The target is cytidine deaminase from Acidimicrobiia.

Target sequence: MNIDVAIERAVELATAARSDSYAPYSGFNMGAGLVGMNGEEIRGVLIENVSLGLAMCSERVALFTAVVEKVRPRVLALCSKRTGTDLTYPCGACLQVALEIGGPELTIVAVDPDGDRQVVSLDSLLPEGPHRKSPNSTE

Starting minibinder: GRFLRELRRLVRRLRRAQRRLLYYARRARRGSLEALRRAYRAKYEVQQVANRVHRLVLRELRRREPGRRYRFYYYGDDPLFLDSLYAMARKFGV

Here is the predicted structure of the unmutated complex.
Amino acid sequence: MNIDVAIERAVELATAARSDSYAPYSGFNMGAGLVGMNGEEIRGVLIENVSLGLAMCSERVALFTAVVEKVRPRVLALCSKRTGTDLTYPCGACLQVALEIGGPELTIVAVDPDGDRQVVSLDSLLPEGPHRKSPNSTE
Amino acid sequence: GRFLRELRRLVRRLRRAQRRLLYYARRARRGSLEALRRAYRAKYEVQQVANRVHRLVLRELRRREPGRRYRFYYYGDDPLFLDSLYAMARKFGV
Repeated sequence: MNIDVAIERAVELATAARSDSYAPYSGFNMGAGLVGMNGEEIRGVLIENVSLGLAMCSERVALFTAVVEKVRPRVLALCSKRTGTDLTYPCGACLQVALEIGGPELTIVAVDPDGDRQVVSLDSLLPEGPHRKSPNSTE
Repeated sequence: GRFLRELRRLVRRLRRAQRRLLYYARRARRGSLEALRRAYRAKYEVQQVANRVHRLVLRELRRREPGRRYRFYYYGDDPLFLDSLYAMARKFGV
């Protein structure tokens, strides 16, 4: 699958998933779309909880699903309203989970509900995040 | 310079958002849905601002010390992560 096609599919998944968020407390709907190396499609939604610490980001729902389904992530898109004038990016915790599961070359897409987007590498958002090295690494 | 002005601005914003989060989270535990709404909004702001502080500091450190590696284990609104960001800012006089 061409990377531009994978990006567009991930954006479509994230945008469609957003309205299915469970965000009764904040009203901030967030959707995630994950496209795997073999073109697998996984969605995630924000799931809030009355206990703040139990809230689960949409991107982590998608990433954890990828682990369960044995999907190697290639693109992860997040669709949400802007924070002020800025696109809403995954939080640092979700970026660290994305690094663990998808590796440093994972493509991240931040998109607003009108389709305006920015495509970046995970490394640009979470520079030097902790990740495991290859067993054969001479680093 | 430009880096220090932006860092000071973001750290002030982060502190304010964190105070709001703690204030409204305490009240939300008493059952107030309005407090819970405000706590969630503050939580999301803490997360976004913390990421911006993190990226700003690491971009500057890469510029000053190319090749050096920096690691953080706690992200989002985790108090340990926020404390690490404040400690990094203090090293720049912020």

Every structure and outcome here comes from computational prediction, not from measurement.

## Step 1: Y73R

Predicted engagement of the target by the Y73R variant persists essentially unchanged. The binder's loop tyrosine rests against target P130, whereas arginine finds no steady partner. Elsewhere, binder Q48 and R69 reach target T88 and E128, respectively. The ring appears dispensable, and the starting design remains the incumbent.

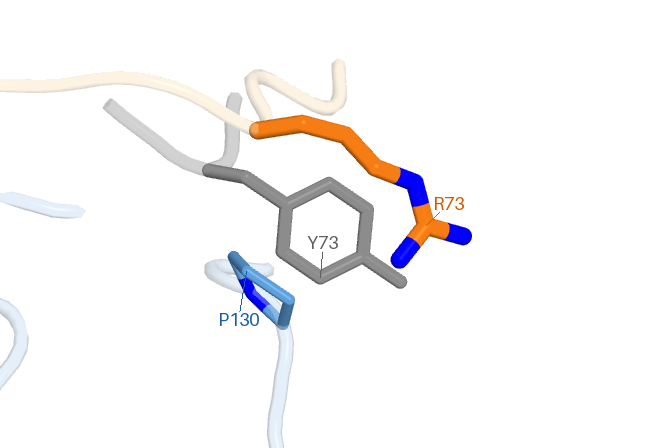
Y73R beside target P130, with the old side chain in gray, the new one in orange and the target in blue. Only one of the repeated predictions is pictured each time, with dashes for its possible hydrogen bonds; the text counts only contacts that most of the models share.

## Step 2: L21Y and Y44R

In the model, L21Y with Y44R seems not to matter for binding. Binder position 21 only grazes target L52 with either side chain. At position 44, arginine keeps the tyrosine's packing against target F28 but trades a hydrogen bond to E48 for bonds to T83 and T88, which may compensate. Neither replacement is kept.

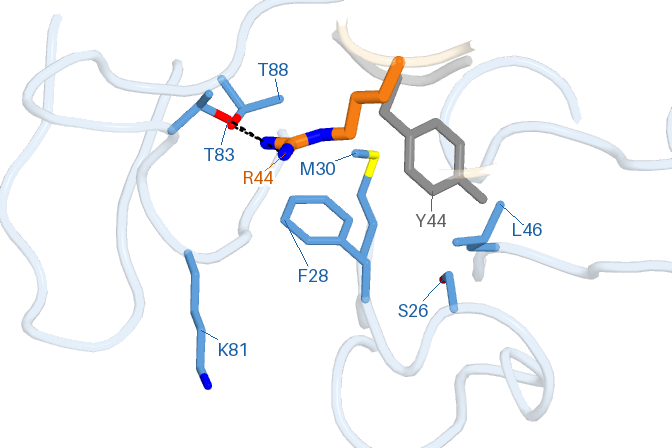
Y44R among target residues including F28, L46, T83 and T88.

## Step 3: Y40F

In silico, the Y40F variant's affinity is on par with the incumbent's. Phenylalanine keeps the ring against target Y25, S26, E48, L52 and A55, but lacks the hydroxyl to bond with the N49 backbone. This suggests that packing matters more here than the hydrogen bond. The incumbent keeps Y40.

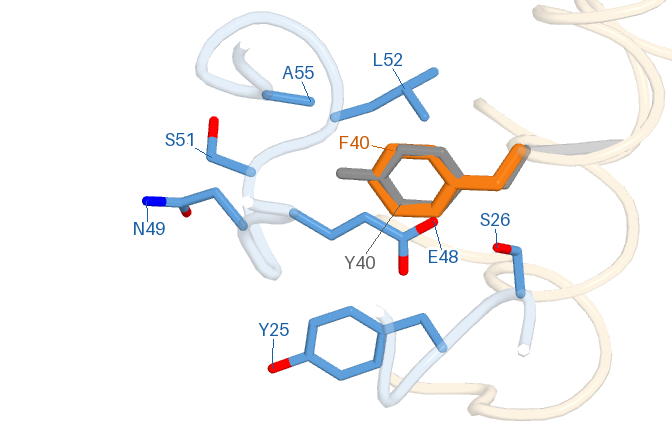
Y40F with target Y25, S26, E48, N49, L52 and A55.

## Step 4: A25S

Modelled engagement by the A25S variant holds steady. Alanine and serine, in the binder's first helix, both lie at the fringe of target L52, so the added hydroxyl has little to act on. Binder R69 gains a contact with target E128, but the incumbent stands.

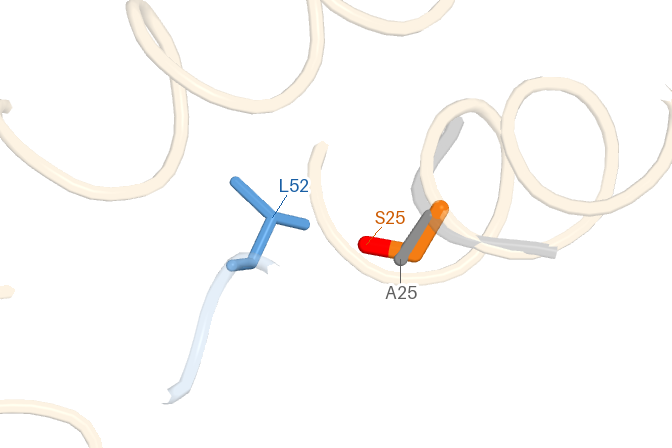
A25S near target L52.

## Step 5: Y40Q and R71K

Together, Y40Q and R71K seem to hurt predicted binding. Glutamine preserves the bond to the target's N49 backbone and the packing on E48 and L52, but gives up Y25, S26 and A55. Binder L33 also loses target Y25. Position 71 hardly reaches target E128 before or after, so the missing ring is the likelier cause, though the replacements are not separated. Both are dropped.

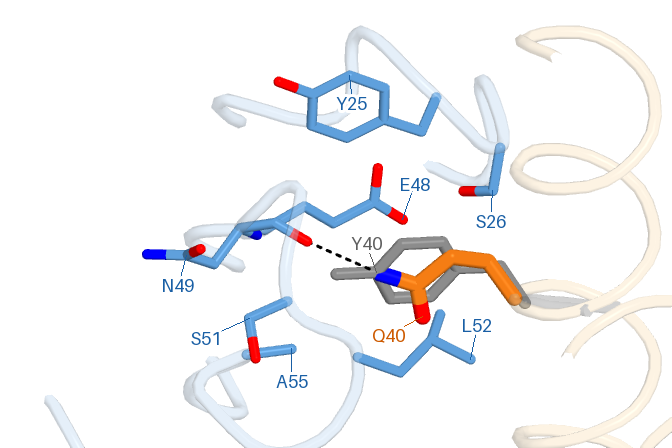
Y40Q with target Y25, S26, E48, N49, L52 and A55.

## Step 6: F72I

The F72I variant's computed affinity is level with the incumbent's. Either residue in this binder loop merely brushes target P130. Contacts shift elsewhere without net effect: binder R62, for example, loses its salt bridge to target E128, while binder R55 gains packing on target Y89. The incumbent is unchanged.

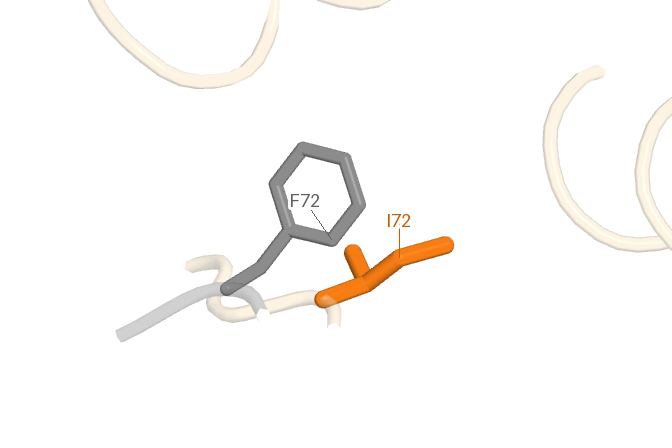
F72I, with no target residue close enough to be drawn.

## Step 7: A39V and Q47E

Predicted engagement wanes with A39V and Q47E. Valine packs against target L52 as alanine does, but glutamate largely loses the glutamine's contact with target C91. Binder N51 also lets go of target P90, C91 and G92. Added bulk at 39 or charge at 47 could be shifting the binder's second helix, but this step cannot say which. Neither is kept.

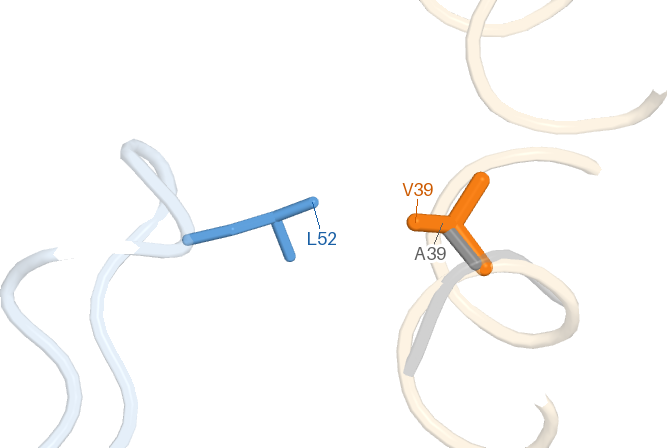
A39V beside target L52.

## Step 8: Y40S and Y73F

In the model, Y40S with Y73F seems to hurt binding severely. The binder can no longer be placed reliably on the target, so no new contacts can be read. Since position 73 tolerates arginine in step 1, suspicion falls on serine at 40, probably too small to span the target surface from Y25 to L52. The pair is discarded.

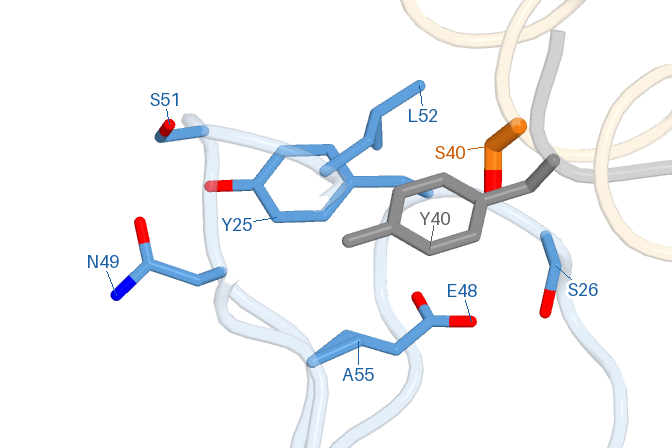
Y40S with target Y25, S26, E48, N49, L52 and A55.

## Step 9: F72A

In silico, the F72A variant's affinity roughly matches the incumbent's. Removing the ring leaves the same marginal approach to target P130. As with isoleucine, the result suggests that this side chain contributes little to the interface. The incumbent keeps F72.

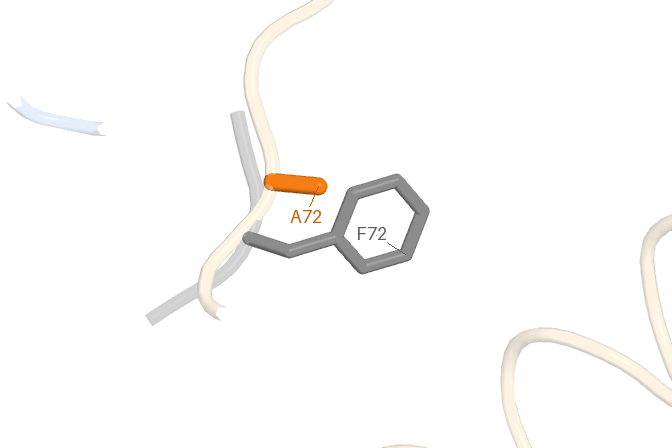
F72A, with no target residue near enough to appear.

## Step 10: A25L and Q47E

With A25L and Q47E, predicted engagement stays about the same. Leucine has no steady target partner, while glutamate this time remains against target C91. Binder A39 loses target L52, and binder N51 loses target C91 and G92. Glutamate can thus be tolerated at 47, which points toward A39V, alone or in combination, as the trouble in step 7. The incumbent stands.

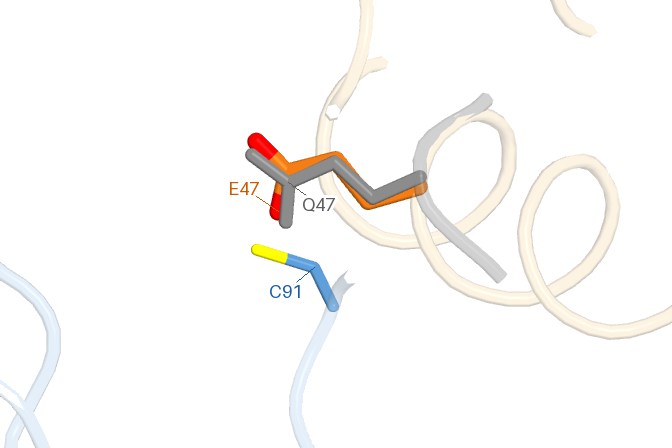
Q47E beside target C91.

## Step 11: Y44E

Y44E seems to hurt modelled binding. Tyrosine lies against target F28 and hydrogen-bonds to target E48, whereas glutamate holds no steady contact. Its short, charged side chain plausibly offers little to the aromatic ring and is repelled by the acid. Binder Q48 also loses its bond to the target's Y89 backbone. The replacement is rejected.

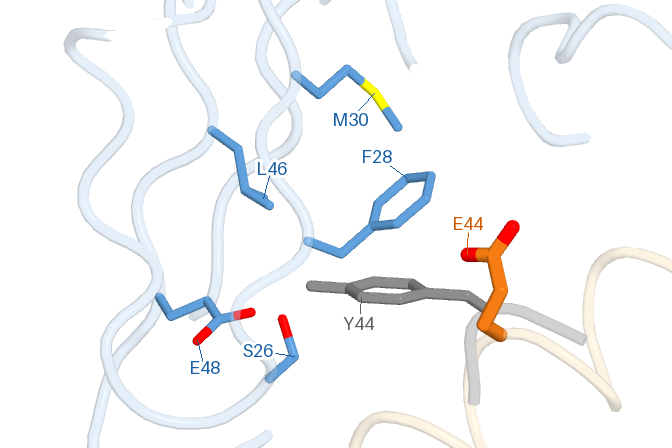
Y44E with target S26, F28, M30, L46 and E48.

## Step 12: N51S

In silico, the N51S variant's affinity improves over the incumbent's. Asparagine, in the binder's second helix, bonds to the backbone of target P90 and G92 and packs against C91, while serine only skims target Y89 and P90. The contacts do not explain the gain, although a smaller residue might let the helix settle more comfortably. The N51S variant becomes the incumbent.

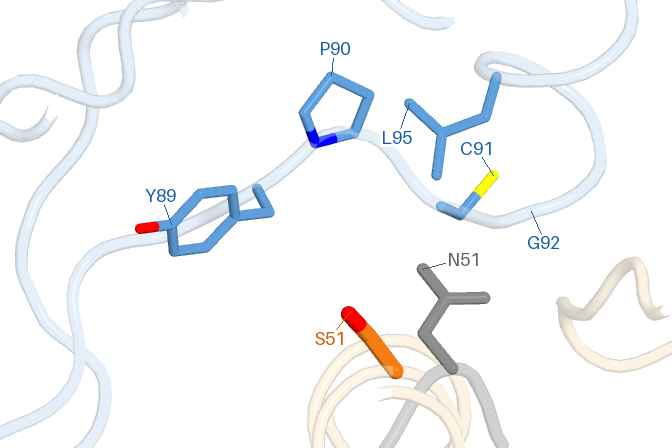
N51S with target Y89, P90, C91, G92 and L95.

## Step 13: Y73W

Predicted engagement by the Y73W variant is essentially unchanged. In the new incumbent, binder Y73 has no steady target contact, and the larger tryptophan reaches target P130. That contact brings no evident benefit, just as its loss costs little in step 1. Y73W is not carried forward.

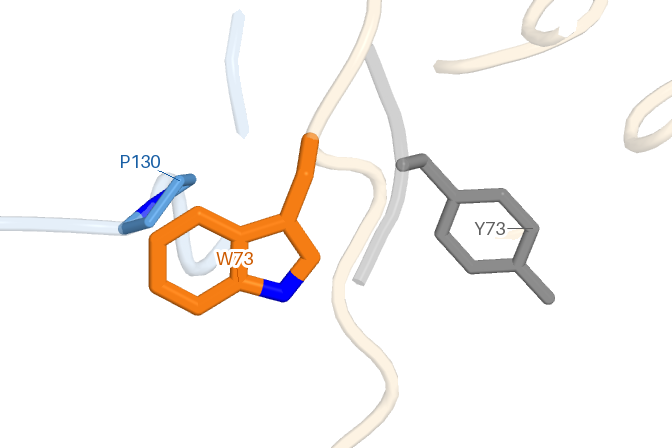
Y73W near target P130, with the old binder laid onto the new pose.

## Step 14: R37G and L58F

R37G with L58F seems to help predicted binding. Glycine gives up most of the arginine's contact with target Y25, while phenylalanine extends the leucine's packing on target P127 to E128. Nearby, binder R55 gains target P127 and binder R62 forms a salt bridge with target D123. The broader packing is a plausible cause, but this step alone cannot assign credit. Both replacements join N51S in the incumbent.

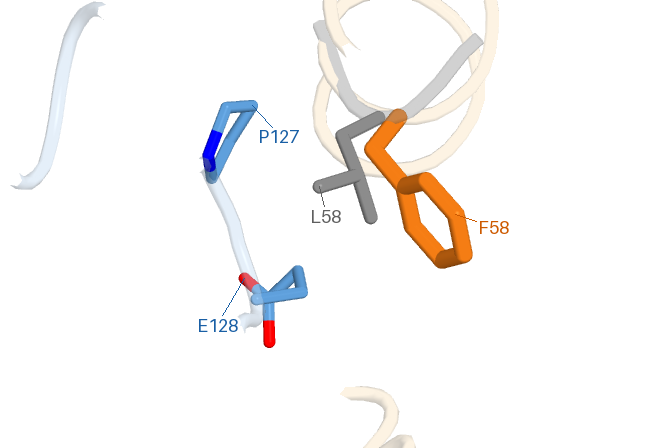
L58F with target P127 and E128, the old binder laid onto the new pose.

## Step 15: Y44Q

The Y44Q variant's computed affinity declines relative to the incumbent's. Glutamine still touches target F28, but loses the tyrosine's packing on L46 and its hydrogen bond to E48. Because glutamine is neutral, charge repulsion cannot explain every loss at this position, and reach and packing probably count too. The incumbent keeps Y44.

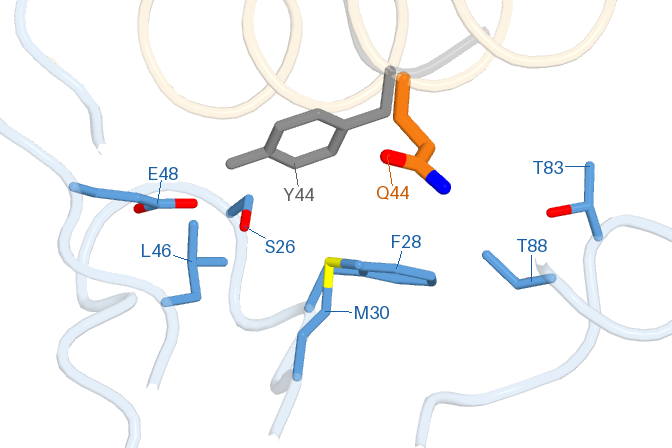
Y44Q among target residues including F28, L46 and E48.

## Step 16: G37R

Predicted engagement intensifies with G37R, which restores the starting residue. Arginine again lies against target Y25, and binder Y40 regains target S26. The long side chain supplies packing that glycine cannot, and probably steadies the helix as well. This implies that L58F drives the gain in step 14, despite the glycine. The G37R variant becomes the incumbent.

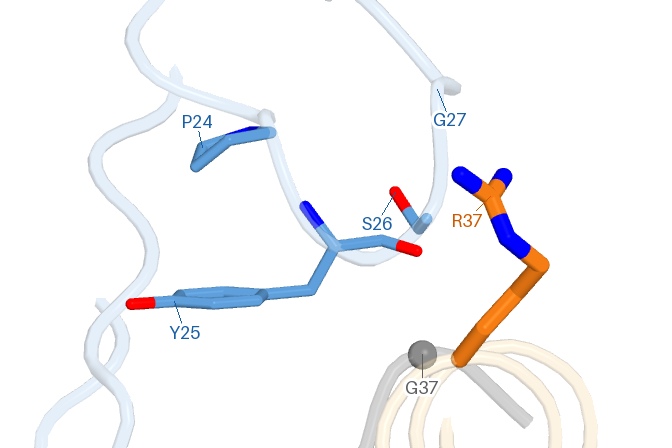
G37R with target P24, Y25, S26 and G27.

## Step 17: Y44H

In the model, Y44H seems to hurt binding badly. Histidine stays against target F28 but bonds to T83 instead of E48. Binder K43 and H54 gain contacts, while the binder's loop residues Y73 and Y74 come away from target P130, G92 and A93. A smaller ring apparently cannot stand in for tyrosine, though the local contacts do not explain so large a drop. The replacement is rejected.

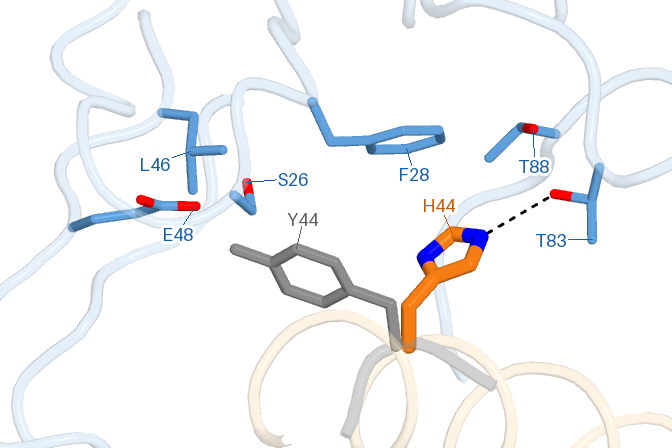
Y44H among target residues including F28, E48 and T83.

## The final design

The best design is the incumbent from step 16. It differs from the start by N51S and L58F, is predicted to bind far better, and has a confidently modelled interface.

Final sequence: GRFLRELRRLVRRLRRAQRRLLYYARRARRGSLEALRRAYRAKYEVQQVASRVHRLVFRELRRREPGRRYRFYYYGDDPLFLDSLYAMARKFGV

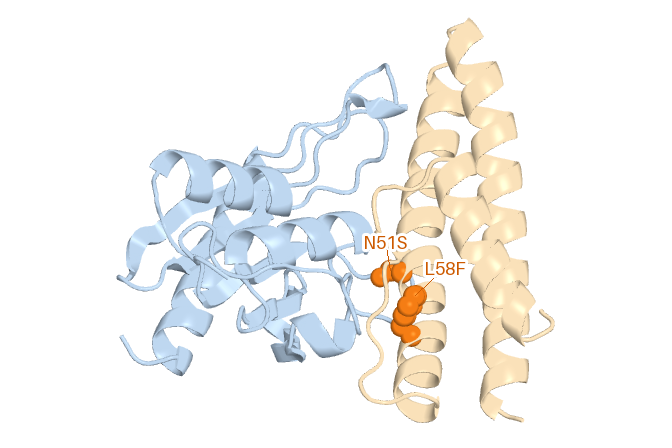
The whole final complex, with the target in pale blue, the binder in pale orange and the side chains that differ from the start as orange spheres.

## What the predictions favor

The binder's second helix carries most of the modelled interface. At one end, binder L33, L36, R37, A39 and Y40 cover the target patch around Y25 and L52. The predictions favor a large aromatic ring at 40, with the hydroxyl optional, and arginine over glycine at 37. At 44 they favor tyrosine, which reaches both target F28 and E48. Arginine, tried only alongside L21Y, is the one alternative that keeps pace.

Farther along, binder Q47 and Q48 meet target C91 and Y89, and serine is preferred to asparagine at 51 despite making fewer contacts. At 58, phenylalanine is preferred to leucine against target P127 and E128, beside the salt bridges from binder R62 to target D123 and E128.

The replacements tried at binder positions 25, 72 and 73 offer no predicted gain. The predictions argue against glutamate, glutamine and especially histidine at 44. Less directly, because they appear only in pairs, glutamine or serine at 40 and the combination of A39V with Q47E are also disfavored.